How does a binder grip a surface that mixes greasy side chains with exposed backbone? Nonpolar groups gain from being buried, while backbone groups pay for losing water unless they find new hydrogen-bond partners. This site on the protein NrdI, built mostly from helices and loops, presents a nanobody with both.

Target sequence: MQAHNLVYFSSVSENTHRFVQKLGVPAMRIPLHSRIEVSDPYVLVLPTYGGGRTAPDLQAGGYVPKQVIAFLNNEYNRALICGVVAAGNTNFGAEFCYAGDVVARKCGVPYLYRFELMGTEDDVTAVRAGLANLWKEH

Starting nanobody: EVQLVESGGGLVQPGRSLTLSCAASGFTGSIDWMGWYRQAPGKQRELVAAIYGESTRYADSVKGRFTISRDNAKNSIYLQMNSLRPEDTALYYCAAIESTPSGFTTYWGQGTQVTVSS

Structure prediction before any mutation:
Amino acid sequence: MQAHNLVYFSSVSENTHRFVQKLGVPAMRIPLHSRIEVSDPYVLVLPTYGGGRTAPDLQAGGYVPKQVIAFLNNEYNRALICGVVAAGNTNFGAEFCYAGDVVARKCGVPYLYRFELMGTEDDVTAVRAGLANLWKEH
Amino acid sequence: EVQLVESGGGLVQPGRSLTLSCAASGFTGSIDWMGWYRQAPGKQRELVAAIYGESTRYADSVKGRFTISRDNAKNSIYLQMNSLRPEDTALYYCAAIESTPSGFTTYWGQGTQVTVSS
């Protein structure tokens, strides 16, 4: 059985997709227009949406893509999340990678890492090493 | 070096209570998430309860019976286990994630045994 250690969403910009491809670990992409259900524990990778401070307190879903919200509203998917990695844009200021905070708090999982746009090679190295440690058998 | 030290396990009768403790030390980064896992013989390790900031999460099998709490001054978490059942018998592990700007690392304690038996 092939394990998918990552589940991710990426917008049409493909920045998050490019980051996940560079990680080189098994991953499942959340579709733009349909629903999926996973069967193995995973780390979620997602971009942050939203427009800075102009919509800060309306709803948590303002920063989290609607496809990710729908994915996590399935109780079986939510039961398997082990952590979150978020992409963002430093132009958001204090709301940089805020989708990661939202998911971490909603699901009670660690906010593992945050990076800008499609990430640097240092980001890829850091996340790859952290994931290897997280999934190490004890 | 990072250390997680669990305590509070023991043998108890069904319907009774226990409190587990886990103290974290030796961290140089931030520790925002800590949690309790358990592993019964022949089974996979499963998350029991976790705390991230003020947010908590529980396995369905323990909701309403177990409560996780945290003392930030002591870098410690606690698990209050009420109405214990034989199926709660397991080795209970503390886990923590240390985060730095350059990465993240998961640490595990050595575990404390909880046995619920008549």

All structures and binding effects here come from computation, with nothing measured in a lab. Residues are numbered sequentially along each chain, not by an antibody scheme. Each mutant is made from, and compared with, the working design, meaning the best so far.

## Methionine at 97

Ile97, in the nanobody's CDR3, rests against the target's Pro110 and Leu112. What does I97M do?

Prediction: The mutant is a poorer predicted binder. Methionine reaches the same two residues, so the cost may lie in fitting a longer, more flexible chain into that space.

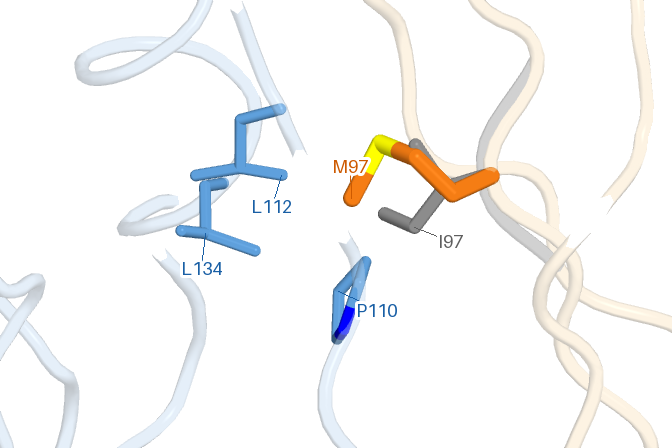
I97M beside Pro110 and Leu112, with the old side chain gray, the new one orange and target residues blue. Each close-up shows one of several predicted models, with close polar atoms joined by dashes; a bond that most other predictions lack is treated as absent in the text.

## Positions 57 and 101

In CDR2, Arg57 hydrogen-bonds to the target backbone at Arg78, Ala79, Ile81 and Cys107, while CDR3's Pro101 grazes target Tyr113. How does R57N/P101V fare?

Prediction: It is a far poorer predicted binder, with no reliable placement on the target. Asparagine is probably too short to replace arginine's bonds, though the two substitutions are not separated here.

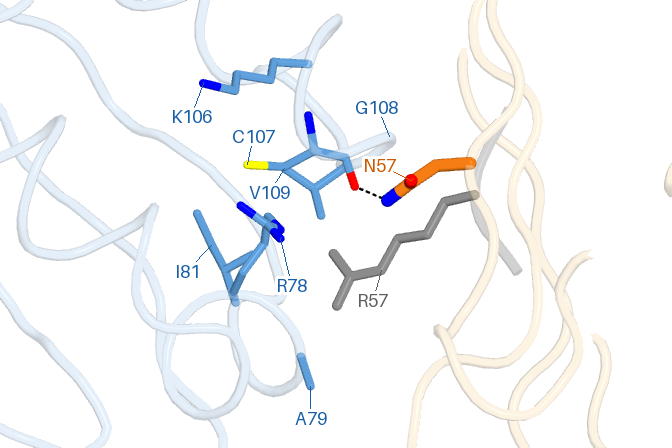
R57N with target Arg78, Ala79, Ile81 and Cys107.

## Positions 52 and 55

CDR2's Tyr52 lies against target Ala104, Arg105 and Tyr111. Nearby Ser55 touches that arginine and hydrogen-bonds to its backbone. What comes of Y52H/S55Q?

Prediction: A much poorer predicted binder results. His52 keeps Ala104 and bonds to the backbone of target Val109, but leaves Arg105 and Tyr111. Gln55 lacks serine's hydrogen bond, and the binder's Arg57 loses its bond to target Arg78. One new bond apparently cannot repay these losses.

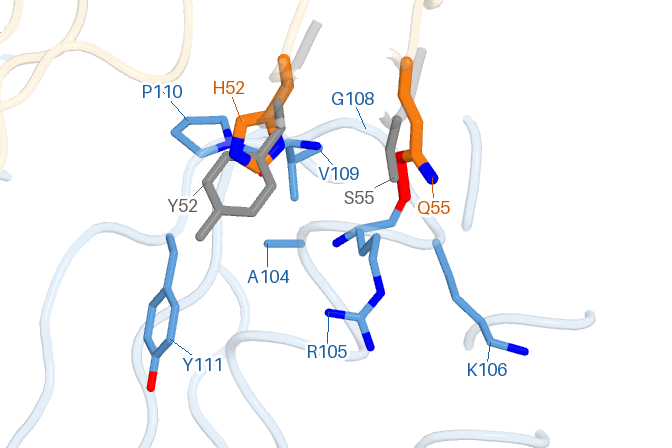
Y52H/S55Q with target Ala104, Arg105, Val109 and Tyr111.

## Arginine at 55

The binder's small, neutral Ser55 bonds to the backbone of target Arg105. What happens with S55R?

Prediction: This is a poorer predicted binder. Arg55 still touches Arg105, but the hydrogen bond goes, as does the binder's Tyr52 contact with that residue. Bulk and the closeness of two positive charges may both contribute.

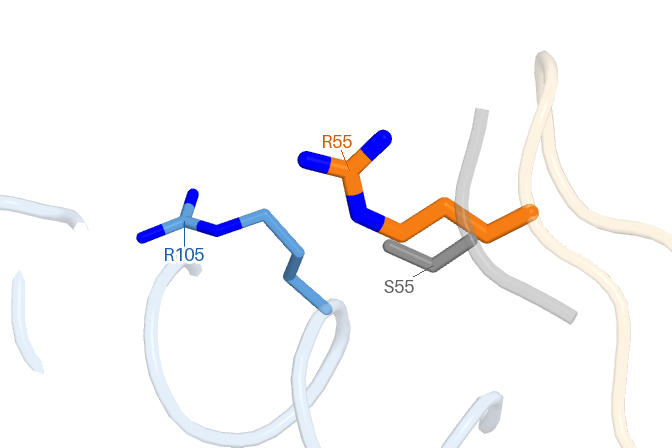
S55R beside target Arg105.

## Positions 104 and 106

CDR3's Phe104 nestles among target Leu112, Tyr113, Gly130 and Leu131. The binder's Thr106 touches target Leu134 and bonds through its own backbone to Asn133. What is the effect of F104Q/T106S?

Prediction: The pair makes a far poorer predicted binder, whose position on the target is uncertain. Trading an aromatic ring for a polar amide on a greasy patch is a plausible cause, although threonine's lost methyl could also matter.

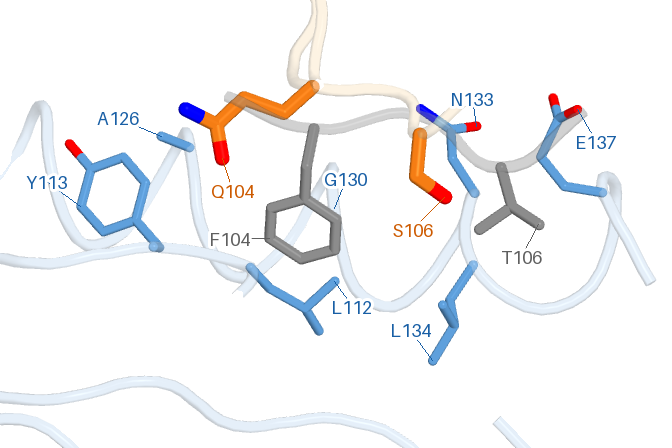
F104Q/T106S with target Leu112, Tyr113, Asn133 and Leu134.

## Positions 52 and 102

The binder's Tyr52 covers target Ala104, Arg105 and Tyr111, whereas CDR3's Ser102 only brushes target Tyr113 and Ala126. Where does Y52K/S102F lead?

Prediction: It gives a much poorer predicted binder, and no dependable bound arrangement emerges. Lysine would remove the ring and put positive charge near Arg105, but the added bulk at 102 could share the blame.

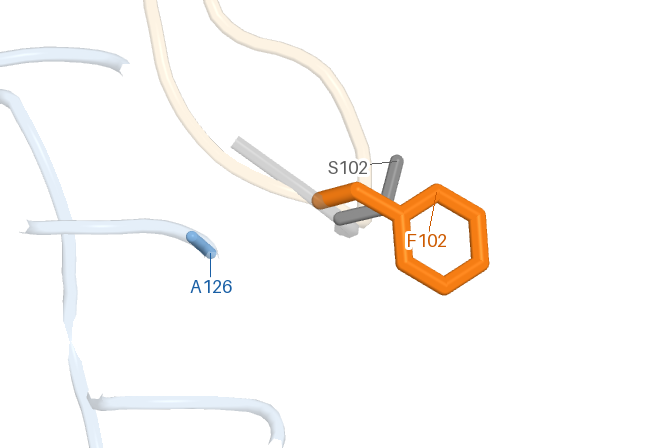
S102F near target Ala126, with the mutant laid onto the earlier design's pose.

## Positions 33 and 50

Trp33 in CDR1 hydrogen-bonds to the backbone of target Gly108 and leans on Val109 and Pro110. CDR2's Ala50 just reaches the same glycine. What about W33Y/A50V?

Prediction: This mutant is a far poorer predicted binder. Tyr33 keeps only Pro110, and Val50 adds no firm contact. The binder's Tyr52, Ser55 and Arg57 each lose some packing too, suggesting that the pair unsettles CDR2.

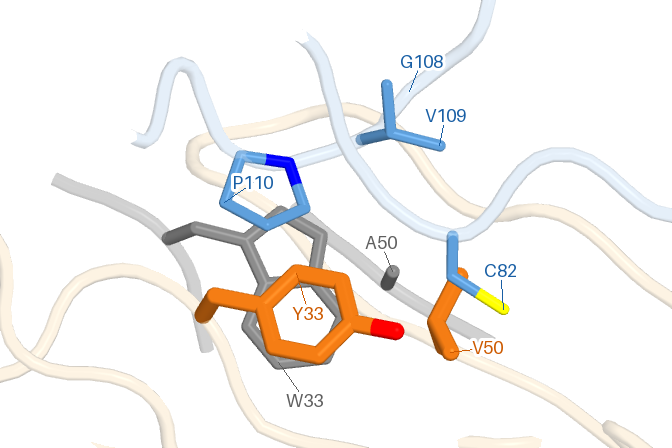
W33Y/A50V with target Gly108, Val109 and Pro110.

## Valine at 97

The binder's Ile97 meets target Pro110 and Leu112 with a branched side chain. What follows when I97V shortens it by one carbon?

Prediction: The result is a better predicted binder, and it becomes the working design. Val97 keeps both contacts, while the binder's Tyr52 gains a hydrogen bond to target Asp101. The smaller side chain may let the nanobody settle more comfortably.

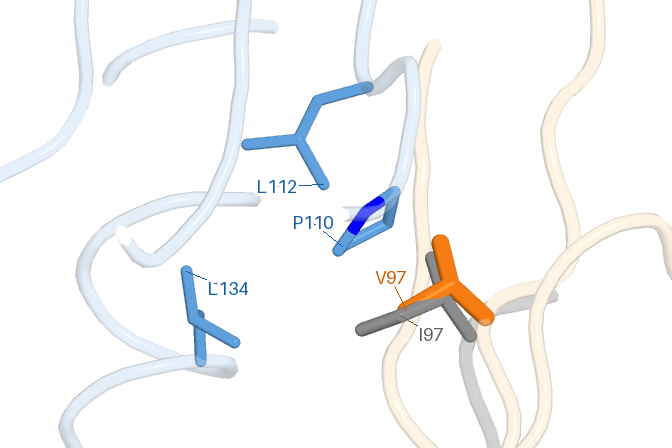
I97V with target Pro110, Leu112 and Leu134.

## Threonine at 99

Ser99 in CDR3 makes only glancing contact with target Tyr111 and Leu112. How does S99T compare?

Prediction: It is a better predicted binder, so S99T joins I97V in the working design. Thr99 sits against Leu112, probably helped by its extra methyl group. The binder's framework Trp108 also regains the packing and hydrogen bond with target His138 seen at the start.

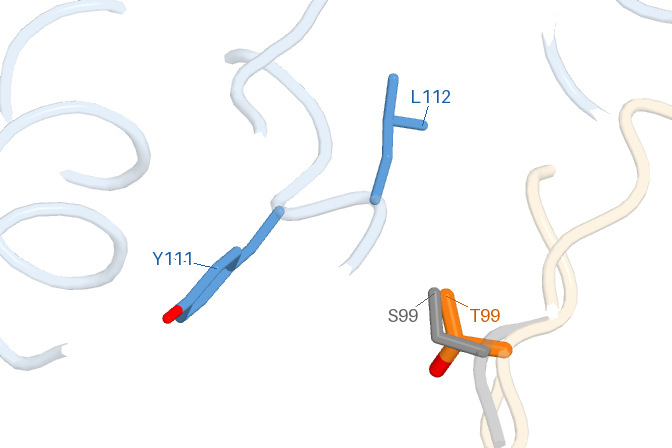
S99T beside target Tyr111 and Leu112.

## Proline at 57

The working design's Arg57 bonds to the target backbone at Arg78, Ala79, Ile81 and Cys107, and rests on Gly108. What does R57P change?

Prediction: The nanobody becomes a far poorer predicted binder. Pro57 touches Gly108 but cannot donate hydrogen bonds, which likely explains much of the drop. The binder's Tyr52 and Thr99 also lose their contacts with target Tyr111 and Leu112, respectively.

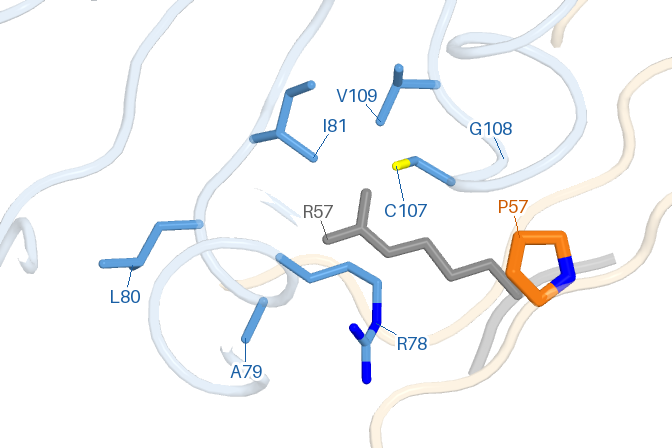
R57P with target Arg78, Ala79, Ile81, Cys107 and Gly108.

## Positions 103 and 105

In CDR3, Gly103 skims target Leu112, Tyr113 and Ala126, and Thr105 lightly meets target Asn133. How does G103S/T105P turn out?

Prediction: It is a much poorer predicted binder that cannot be placed with confidence. Such light contacts explain little. Removing glycine and adding proline both restrict the backbone, perhaps distorting the loop around the binder's Phe104.

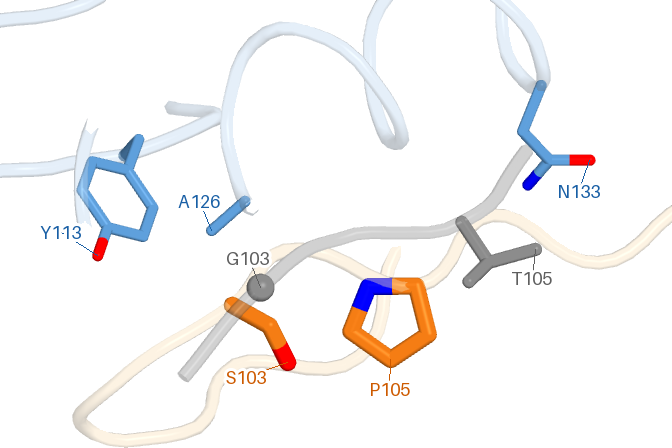
G103S/T105P with target Tyr113, Ala126 and Asn133.

## Positions 55 and 103

The binder's Ser55 bonds to the backbone of target Arg105, and its Gly103 lies at the fringe of target Leu112, Tyr113 and Ala126. What does S55R/G103N bring?

Prediction: A poorer predicted binder emerges. Arg55 keeps the backbone bond this time, and Asn103 stays peripheral. However, the binder's Tyr52 leaves target Tyr111 and its Thr99 leaves Leu112, so the larger residues may shift the fit.

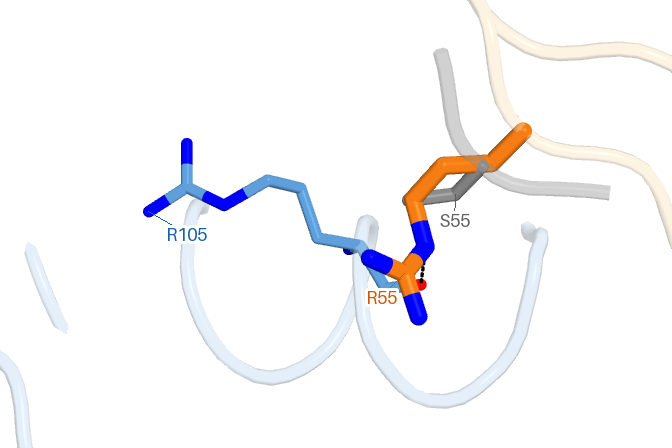
S55R next to target Arg105.

## Valine at 105

The binder's Thr105 scarcely reaches target Asn133. What if T105V swaps its hydroxyl for a methyl?

Prediction: The mutant is about as good a predicted binder, and the working design keeps threonine. The similarly shaped valine makes the same faint contact, suggesting that the hydroxyl contributes little.

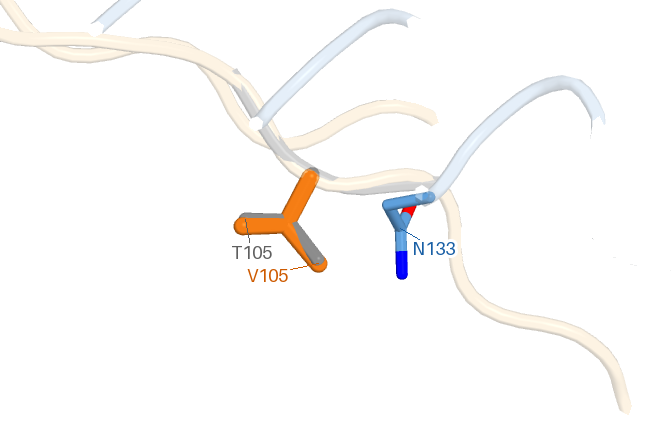
T105V beside target Asn133.

## Tyrosine at 33

The binder's Trp33 bonds to the backbone of target Gly108 and covers Val109 and Pro110. What does W33Y do alone?

Prediction: It yields a comparable predicted binder and is not carried forward. Tyr33 loses the bond but keeps Val109 and Pro110, and the binder's Tyr52 now touches both, possibly compensating. This casts suspicion on A50V in the earlier pair, though the working design has since changed.

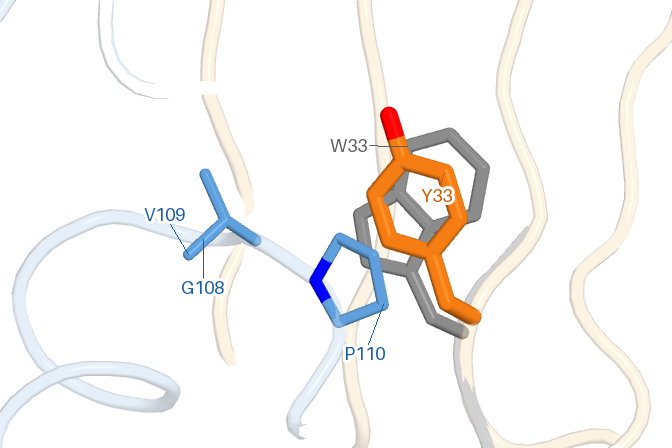
W33Y with target Gly108, Val109 and Pro110.

## Methionine at 57

The binder's Arg57 reaches the target backbone around Ala79 and Cys107 with a long chain and a charged tip. How does R57M, long but uncharged, perform?

Prediction: This is a far poorer predicted binder. Met57 lies against target Cys107 and Gly108 without arginine's hydrogen bonds, so length alone seems insufficient. The binder also loses bonds from Ser55 and Trp108 and packing from Thr99, while its Asp60 approaches the like-charged target Glu75.

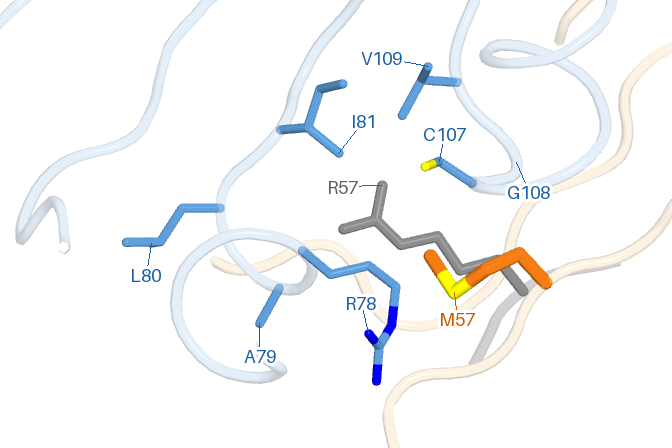
R57M with target Arg78, Ala79, Ile81 and Cys107.

## Positions 57 and 103

R57M/G103Y replaces that same backbone-bonding arginine along with the binder's Gly103, which brushes target Leu112, Tyr113 and Ala126. What is the combined effect?

Prediction: The mutant is a poorer predicted binder than the working design. Met57 again offers only packing, the binder's Ser55 bond and Thr99 contact disappear, and Tyr103 merely grazes Tyr113. The drop is smaller than with R57M alone, but tyrosine's own contacts do not explain why.

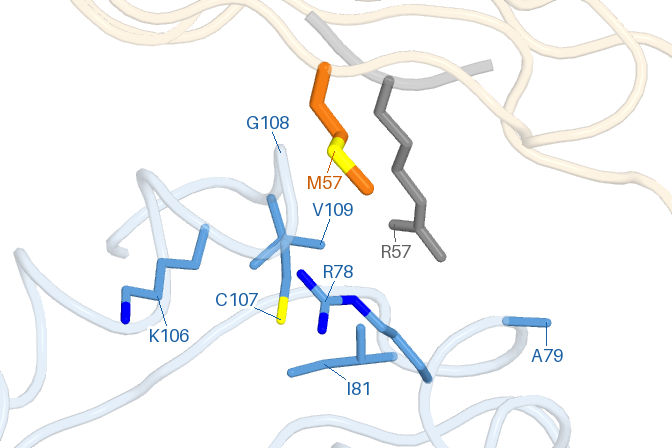
R57M with target Ala79, Ile81, Cys107 and Gly108.

## Asparagine at 97

The working design's Val97 sits on target Pro110 and Leu112. What happens when V97N puts an amide there?

Prediction: It produces a much poorer predicted binder. Asn97 keeps Pro110 but loses Leu112. A polar amide probably pays for shedding water beside nonpolar side chains that offer it no hydrogen bond.

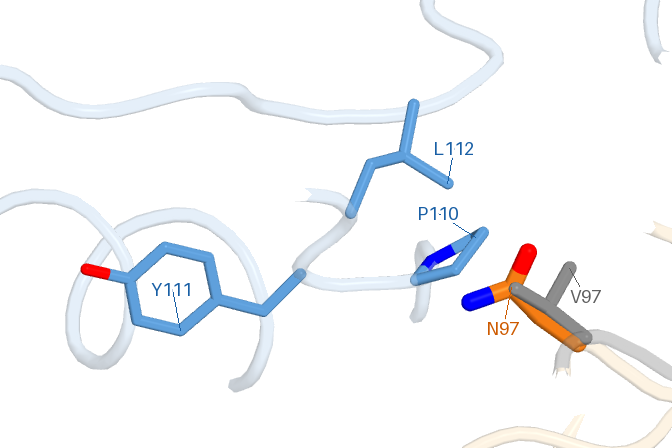
V97N with target Pro110, Tyr111 and Leu112.

## Positions 56 and 106

CDR2's Thr56 has no consistent target contact, while CDR3's Thr106 touches target Leu134 and bonds through its backbone to Asn133. How does T56P/T106K fare?

Prediction: The pair gives a better predicted binder and enters the working design. Lys106 preserves both interactions, Pro56 still has no regular partner, and the binder's Ser55 loses its backbone bond to target Arg105. These contacts do not account for the gain, and neither substitution can take the credit alone.

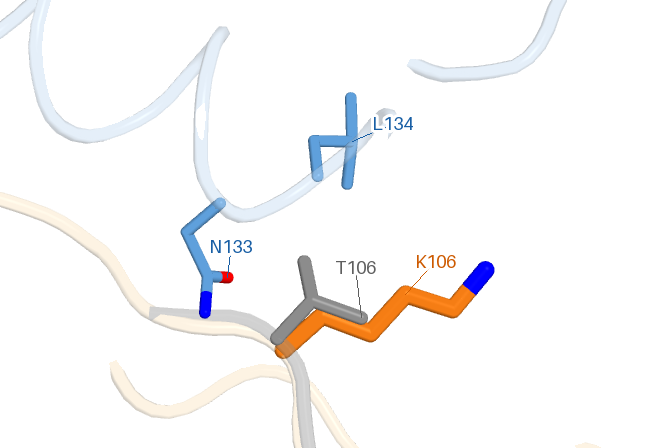
T106K beside target Asn133 and Leu134.

## What this target wants

The best design overall carries T56P/I97V/S99T/T106K and is a far better predicted binder than the start, with a confidently modelled interface.

Final nanobody: EVQLVESGGGLVQPGRSLTLSCAASGFTGSIDWMGWYRQAPGKQRELVAAIYGESPRYADSVKGRFTISRDNAKNSIYLQMNSLRPEDTALYYCAAVETTPSGFTKYWGQGTQVTVSS

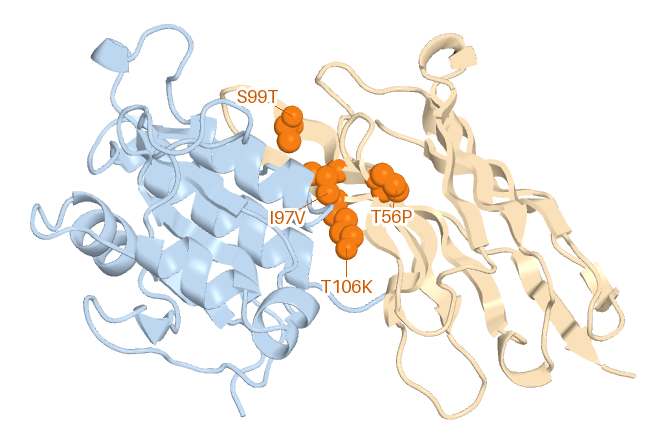
The whole final complex, with the target pale blue, the binder pale orange and side chains that differ from the start as orange spheres.

The predictions favor arginine at binder position 57, donating hydrogen bonds to the target backbone at Arg78, Ala79 and Ile81. Every mutant that replaces it fares worse. They also favor an aromatic residue at 33, tryptophan or tyrosine, over target Val109 and Pro110. The binder's Tyr52 and Phe104 appear worth keeping for their broad packing, although that evidence comes from paired substitutions.

Against target Pro110 and Leu112, the preference is for compact, branched side chains: valine at binder position 97 and threonine at 99. Small serine suits position 55. Position 106 bonds through its backbone and accepts lysine, which is favored together with proline at 56.

The predictions argue against long or polar side chains at 97, bulky or positive ones facing target Arg105, and restricting the loop on both sides of the binder's Phe104 at once.